A binder for this site on the DUF4174 domain-containing protein from Lentimicrobium faces a mixed chemical problem. The surface is largely helical, with greasy side chains set among charged and polar ones, and any polar group that loses its water needs a partner in exchange. The binder here was a 118-residue nanobody. All complexes were modelled, and every outcome is a prediction drawn from them rather than a measurement.

Target sequence: MKALVFVFLIIFYSGMNGIAQNRIQGWNTEKITSIQVELTSPDSETEIYIFNTKQDIDTIISFLKNIDFRELNGNSIDAEVQKNNWKCKIVFQGQRDQVYLYKKSGCVGKTSFLIDDNVIENFRIMVEELLSKAQ

Starting nanobody: QVQLQESGGGLVQAGGSLRLSCAASGTTFSIRSAGWYRQAPGKEREFVATIFLTGFAFYADSVKGRFTISRDNAKNTVYLQMNSLKPEDTAVYYCAVILDGEGRNRYWGQGTQVTVSS

Co-folded model of the target and the binder:
Amino acid sequence: MKALVFVFLIIFYSGMNGIAQNRIQGWNTEKITSIQVELTSPDSETEIYIFNTKQDIDTIISFLKNIDFRELNGNSIDAEVQKNNWKCKIVFQGQRDQVYLYKKSGCVGKTSFLIDDNVIENFRIMVEELLSKAQ
Amino acid sequence: QVQLQESGGGLVQAGGSLRLSCAASGTTFSIRSAGWYRQAPGKEREFVATIFLTGFAFYADSVKGRFTISRDNAKNTVYLQMNSLKPEDTAVYYCAVILDGEGRNRYWGQGTQVTVSS
């Protein structure tokens, strides 16, 4: 009874979490030694930043763990919307999967998701803060 | 001159609560983003929480669910509500802000000690 109920709750809860839960939650962040962020503007100009301090890595990972990745459920993202907006590619040293952020969608590894449309702007703001000089 | 006034630190028993405040003065610009960082003796400074002008907030795993960052735009003040405090939360807590309209300059507070006794 308890073991069966526990397994059922885990499976059911995991299915619900798979719909609403952030896929990055299970990452072993201690293995991540640097993060490369590629930001591409709507005008197709790309800037690349490398973050290799524990503070910066923890900040970026914490941001990503707070994204609500939702299932596409057969929906598609308008290519014109993606073309005319910021794009972000995030590469990790020590984690195989990459992360992509777009206006209304994102990818974790090979899986695509819907995300809130303020995510990439907030991510860009965070990157600016990490690049800022101390006063 | 921009100045950050931190307050609310102190000694508290485990399981207790503290509320930190960080008020920006000497400027007409609003806080674009603000964050809290902490540093325990012998450790590197670590991220705790950030809040943006939009109200979007995010937290380190170690404090999520226990700490809440908030802001009062009229007072140019950021708060950190710390609940269910643990001895491992003992550190000097630093406020950092970026002001809207001043480019990328980040201002740091002097730090406030939080000590959680077991």

Numbering runs sequentially along each chain, not by an antibody scheme. Each mutant was built on, and compared with, the best design so far, called the reference. The first reference, the starting nanobody, could not be placed confidently on the target.

## Mutant 1

F56I and F58L, both in CDR2, were predicted to impair binding. They traded flat aromatic rings for smaller, branched side chains. Neither design had a reliable pose, so contacts could not explain the decline, and the reference stayed.

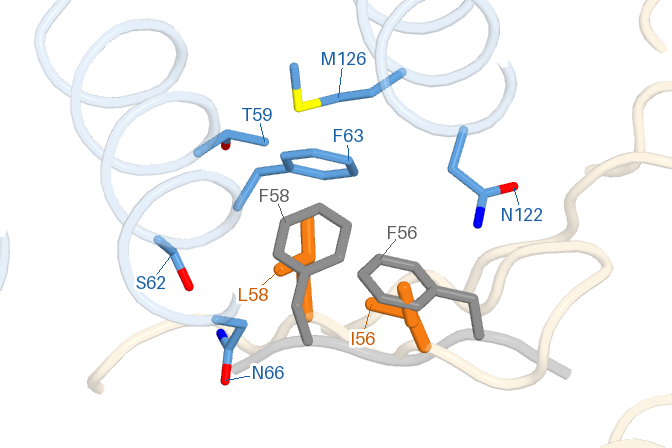
F56I and F58L near target Phe63, Asn122 and Met126, with old side chains in gray, new ones in orange and target residues in blue. In every panel, a dashed line is a polar contact in that particular model; the discussion ignores those that don't recur across predictions.

## Mutant 2

F58I in CDR2, with N105V and R106K in CDR3, gave a poorer predicted binder. The set removed a ring and an amide while keeping a positive charge at 106. The pose remained uncertain, leaving the cause unknown, and none was kept.

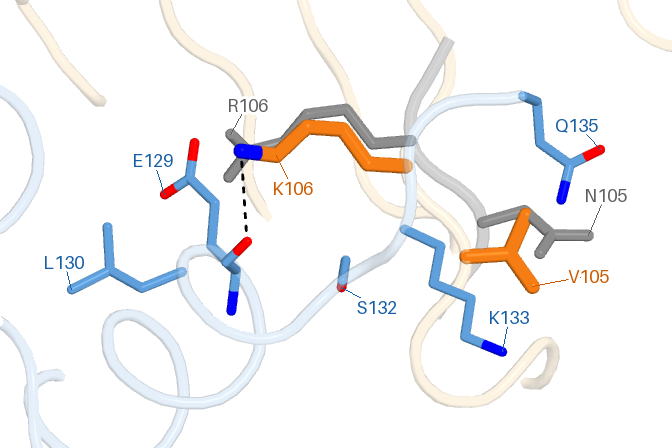
N105V and R106K beside target Glu129, Ser132, Lys133 and Gln135.

## Mutant 3

The CDR3 pair G103R and R106K was predicted to improve binding and became the reference. A confident pose emerged, with binder Lys106 lying against target Glu129 and Ser132 and forming backbone-to-backbone hydrogen bonds with Lys133 and Gln135. Arg103 found no consistent partner. Replacing a flexible glycine may have steadied the loop, but neither substitution was tested alone.

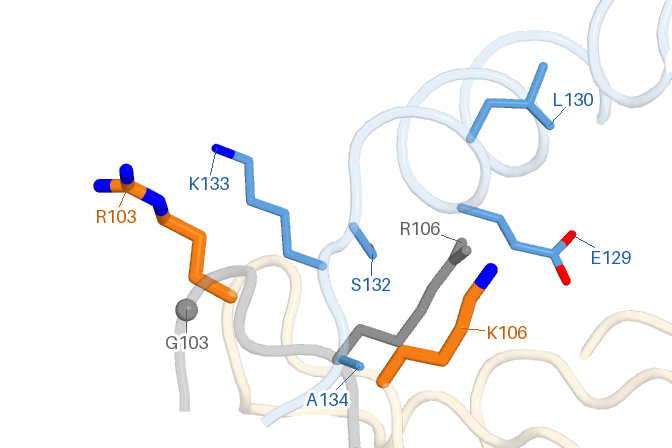
G103R and R106K with target Glu129, Ser132 and Lys133.

## Mutant 4

With F52R in CDR2 and N105E in CDR3, predicted binding was far weaker, and no dependable pose remained. Binder Phe52 had rested on target Ile125 and Met126, while Asn105 only grazed the target's C-terminal tail. Putting a charge against those two hydrophobic side chains was plausibly the greater cost.

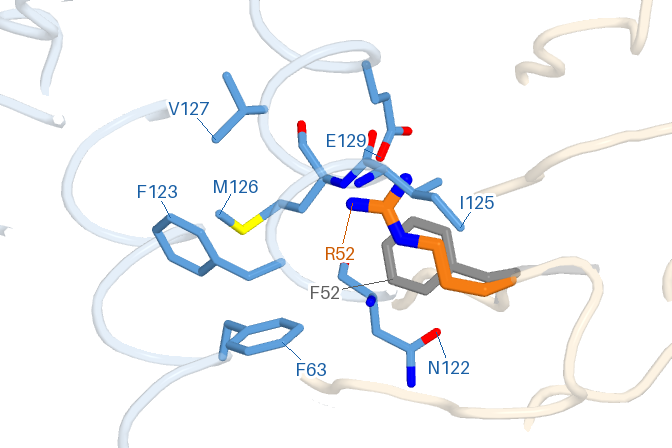
F52R, laid onto the earlier pose, near target Ile125 and Met126.

## Mutant 5

T50K in CDR2 was predicted to be harmless but no help, and was not kept. Binder Thr50 had just brushed target Glu129, whereas lysine formed a salt bridge with it. Binder Arg32 replaced Arg104 as the salt-bridge partner of target Glu128, and binder Phe52 and Lys64 gained contacts with target Phe63 and Asn66, respectively. The cost of stripping water from the lysine may have offset these gains.

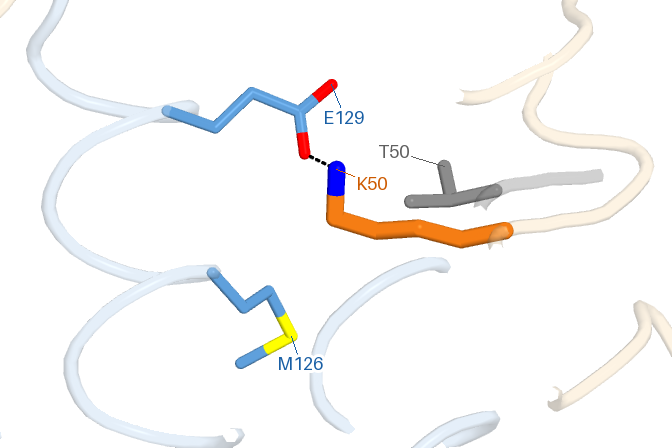
T50K with target Met126 and Glu129.

## Mutant 6

T54E and G55L in CDR2 were predicted to destabilize the complex severely, and the model no longer settled on a pose. Binder Thr54 had hydrogen-bonded to target Asn122, while Gly55 had no regular contact. A longer, charged glutamate may not have suited that bond, or the loop may have needed glycine's backbone freedom.

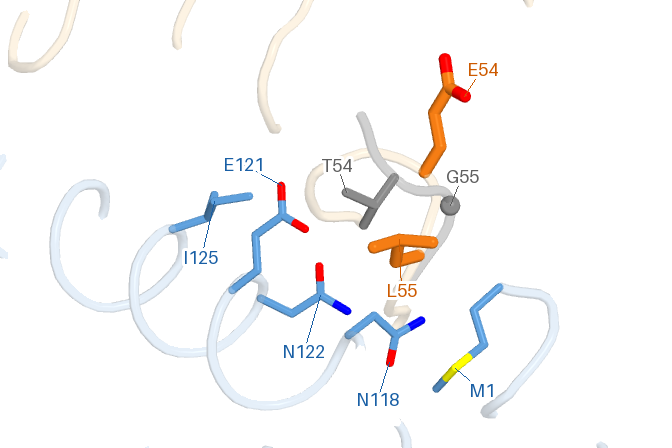
T54E and G55L, laid onto the earlier pose, near target Glu121 and Asn122.

## Mutant 7

Combining F52W and F56T in CDR2 made a much poorer predicted binder, with no trustworthy pose. Binder Phe52 had covered target Ile125 and Met126, and Phe56 had leaned on Phe63 and Asn122. Tryptophan may have crowded the first spot, while threonine offered little surface for the second.

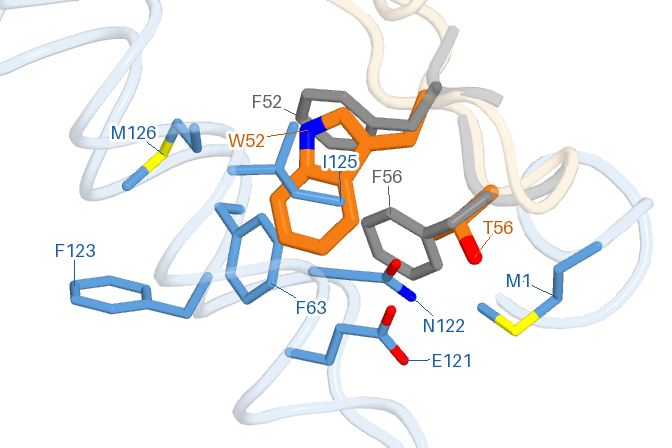
F52W and F56T, laid onto the earlier pose, by target Phe63, Asn122, Ile125 and Met126.

## Mutant 8

S33Y in CDR1 and F52S in CDR2 were predicted to be very harmful, leaving the pose unresolved. Binder Ser33 had lightly touched target Ile125 and Glu129, so a ring there evidently could not make up for losing Phe52. Serine at 52 would probably leave Ile125 and Met126 poorly covered, though the tyrosine might also have clashed.

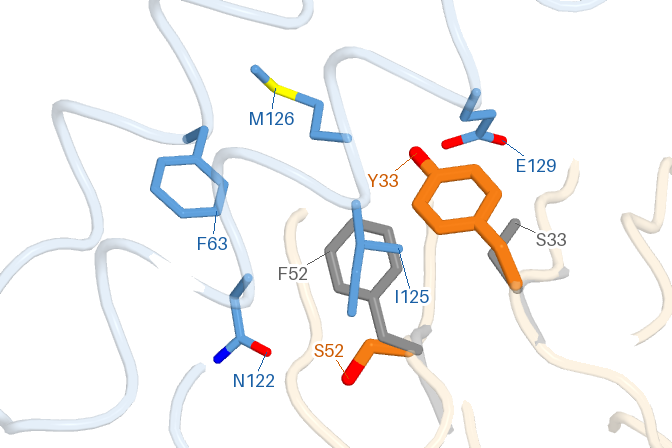
S33Y and F52S, laid onto the earlier pose, near target Ile125, Met126 and Glu129.

## Mutant 9

Three CDR2 substitutions, F52W, F58I and Y59F, sharply weakened predicted binding, and confidence in the pose vanished. Binder Phe58 had spanned target Thr59, Ser62, Phe63, Asn66 and Met126, a reach isoleucine seems unlikely to match. Tyr59 had been only marginally involved, so the changes at 52 and 58 were the likelier causes.

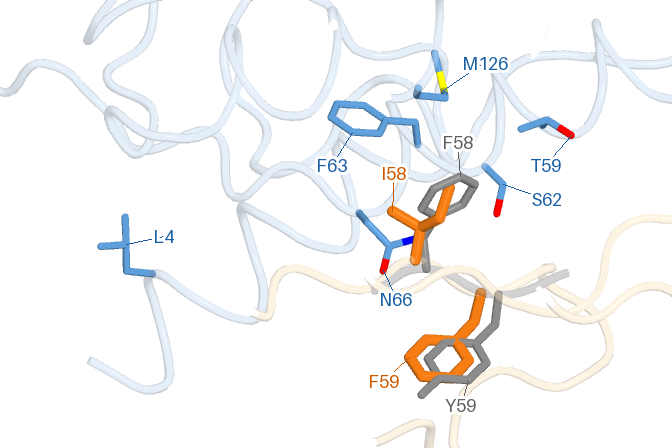
F58I and Y59F with target Thr59, Ser62, Phe63, Asn66 and Met126.

## Mutant 10

I98T and R104D in CDR3 were predicted to stabilize the complex greatly, and both entered the reference. Binder Thr98 kept isoleucine's contact with target Glu129 but not Ser132. Asp104 retained the backbone hydrogen bond to target Lys133, giving up arginine's salt bridge with Glu128 and its packing on Leu131 and Ser132.

Binder Arg32 in CDR1 took over the Glu128 bridge. Perhaps removing a competing arginine relieved charge crowding, but the contacts alone did not account for so large a gain.

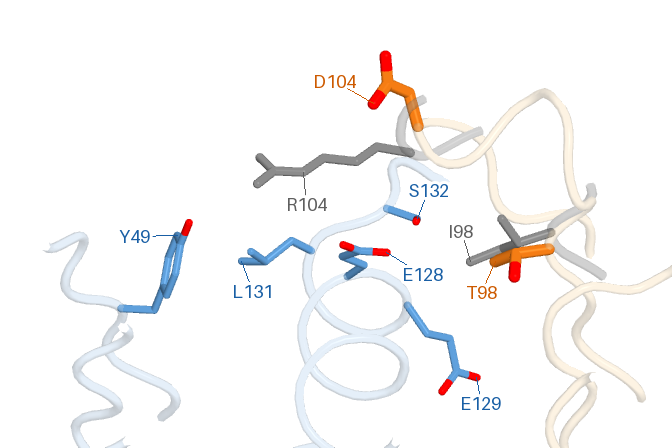
I98T and R104D near target Glu128, Glu129, Leu131 and Ser132.

## Mutant 11

L99F in CDR3 was predicted to be helpful and was carried forward. Neither leucine nor phenylalanine touched the target consistently. Binder Arg32 now also packed against target Glu128, while Thr98 slipped away from Glu129. The effect was presumably indirect, perhaps through the ring supporting the loop's shape.

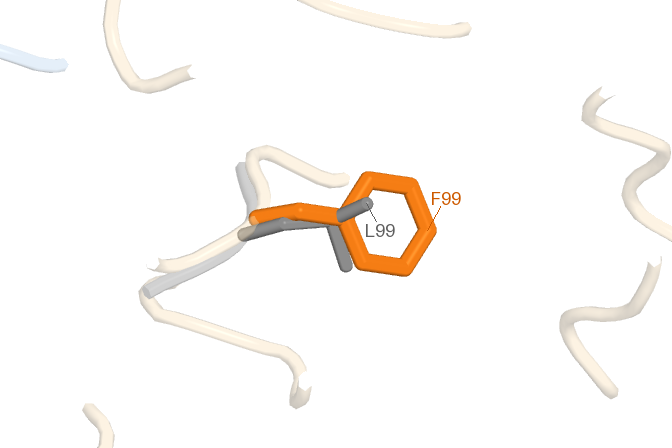
L99F, with no target residue close enough to draw.

## Mutant 12

F58I with Y59R in CDR2 was predicted to impair binding badly, and the nanobody could no longer be placed reliably. Binder Tyr59 had hydrogen-bonded to target Asn66 through its backbone, which arginine could in principle also do. Suspicion therefore fell mainly on losing the broad ring of Phe58.

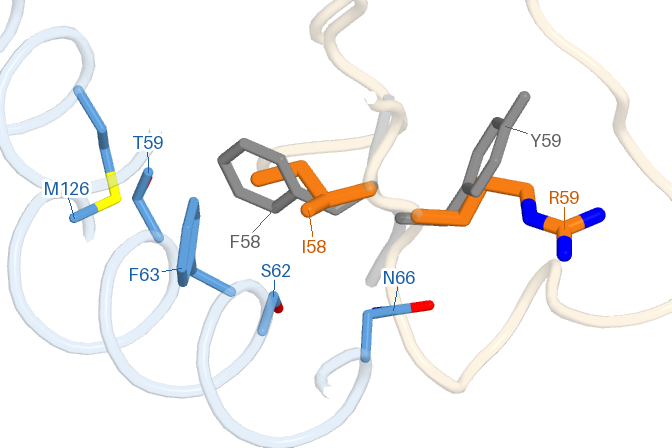
F58I and Y59R beside target Ser62, Phe63, Asn66 and Met126.

## Mutant 13

Predicted binding was much weaker with F52P and F56I in CDR2, and the pose became uncertain. Both binder rings had contacted target Phe63 and Asn122, with Phe52 also reaching Ile125 and Met126. The smaller replacements probably left gaps, and proline may have distorted the backbone too.

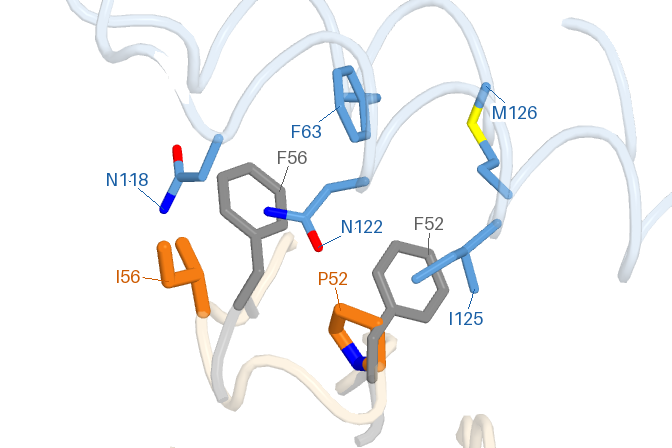
F52P and F56I, laid onto the earlier pose, near target Phe63, Asn122, Ile125 and Met126.

## Mutant 14

L53S and F56Y in CDR2, with G101D in CDR3, produced a better predicted binder and a new reference. Binder Tyr56 preserved the ring's contacts with target Phe63 and Asn122 and extended to Asn118, a polar neighbour that plausibly suited its hydroxyl. Ser53 lost leucine's faint touch on target Ile125, Asp101 stayed clear like the glycine before it, and Arg32 stopped packing on Glu128. The gain could not be assigned to any one substitution.

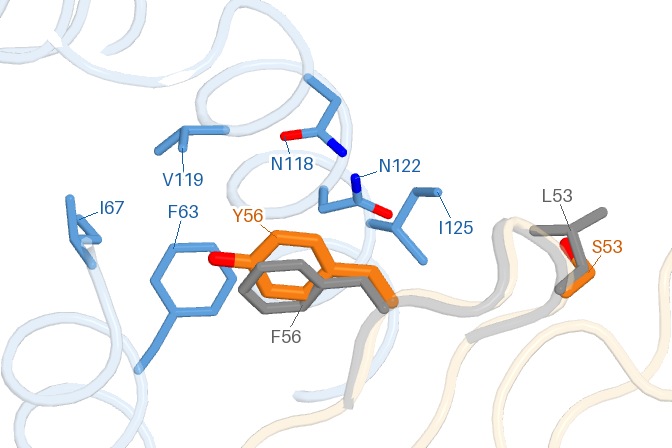
L53S and F56Y with target Phe63, Asn118, Asn122 and Ile125.

## Mutant 15

F52A in CDR2, plus N105L and Y107W in CDR3, was predicted to destabilize the complex strongly, with no credible pose left. Alanine removed the ring that had lain on target Asn122, Ile125 and Met126. Leucine could not reproduce binder Asn105's side-chain polarity beside its hydrogen-bond partner, target Gln135, and tryptophan added bulk where Tyr107 had packed on that same residue. Any of these could have contributed.

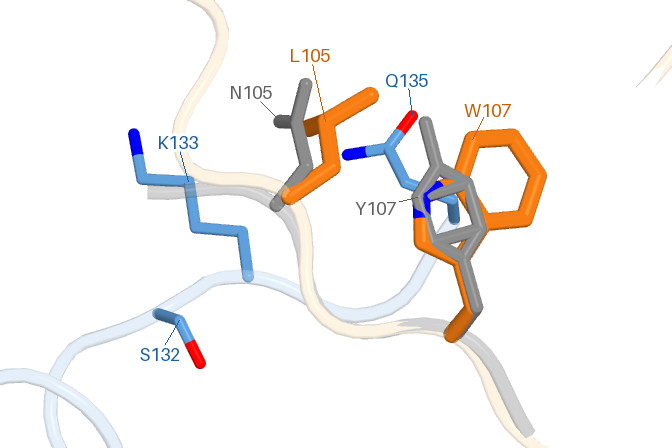
N105L and Y107W, laid onto the earlier pose, beside target Ser132, Lys133 and Gln135.

## Mutant 16

Y107N alone, in CDR3, was predicted to be highly harmful and was dropped. The pose held, and binder Asn107 hydrogen-bonded to target Gln135, against which the tyrosine had packed. An exposed hydrogen bond competes with water and apparently could not replace the ring, which may also have braced the loop.

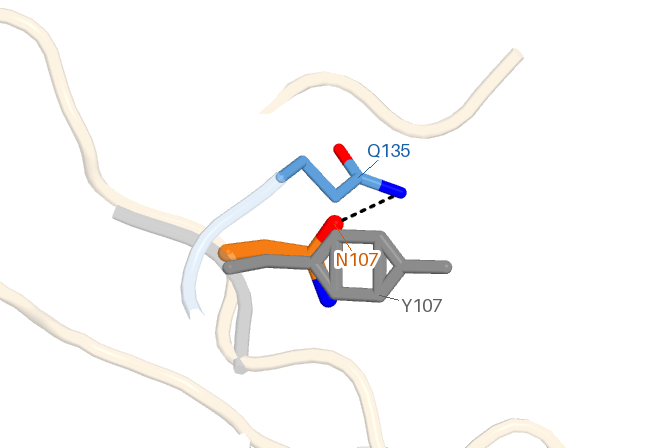
Y107N next to target Gln135.

## Mutant 17

F52L and F58M in CDR2 gave a far poorer predicted binder, although it still docked. Binder Leu52 met the same target residues as phenylalanine, but Met58 lost Ser62 and Asn66. Binder Arg32 let go of target Ile125 and Glu128, and Tyr56 of Asn118. New hydrogen bonds from binder Ser33, Tyr59 and Lys64 did not compensate, suggesting that shape mattered here as well as hydrophobicity.

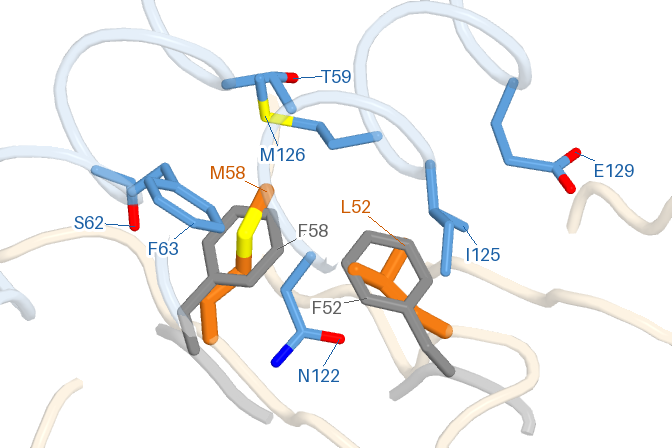
F52L and F58M with target Ser62, Phe63, Ile125 and Met126.

## What this target wants

Mutant 14 was the best design overall, with a confident interface and far stronger predicted binding than the start. It carried L53S, F56Y, I98T, L99F, G101D, G103R, R104D and R106K.

Final nanobody: QVQLQESGGGLVQAGGSLRLSCAASGTTFSIRSAGWYRQAPGKEREFVATIFSTGYAFYADSVKGRFTISRDNAKNTVYLQMNSLKPEDTAVYYCAVTFDDERDNKYWGQGTQVTVSS

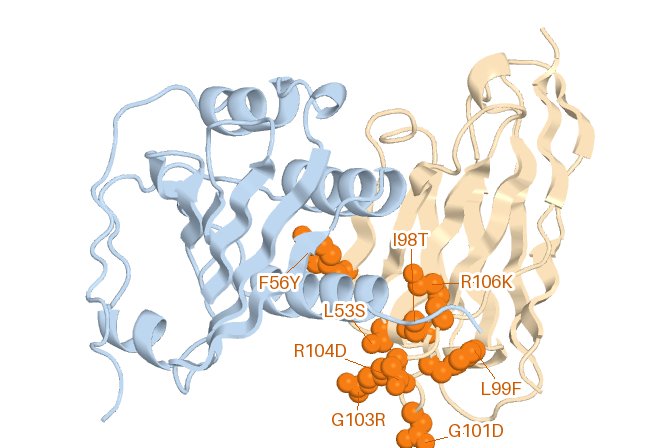
The final complex, with the target in pale blue, the binder in pale orange and side chains changed from the start as orange spheres.

The predictions favored an aromatic core in CDR2: phenylalanine at binder positions 52 and 58, and tyrosine or phenylalanine at 56, covering target Phe63, Ile125, Met126 and their neighbours. Every mutant that replaced Phe52 or Phe58 fared worse, though always alongside other changes. A small hydrogen-bonding side chain, Thr54, met target Asn122.

Around that core, the models favored matched charges. In the final complex, binder Arg32 and Arg103 paired with target Glu128, Lys106 with Glu129, and framework Asp61 with Lys65. CDR3 held the target's tail through backbone bonds from Asp104 and Lys106, with Asn105 and the ring of Tyr107 against Gln135. Behind the interface, phenylalanine was preferred to leucine at 99.

The predictions argued against shrinking the core rings, putting charge or extra bulk at 52, and trading the ring at 107 for a small polar group. They also gave no reason to assume that an added salt bridge or hydrogen bond would pay for itself.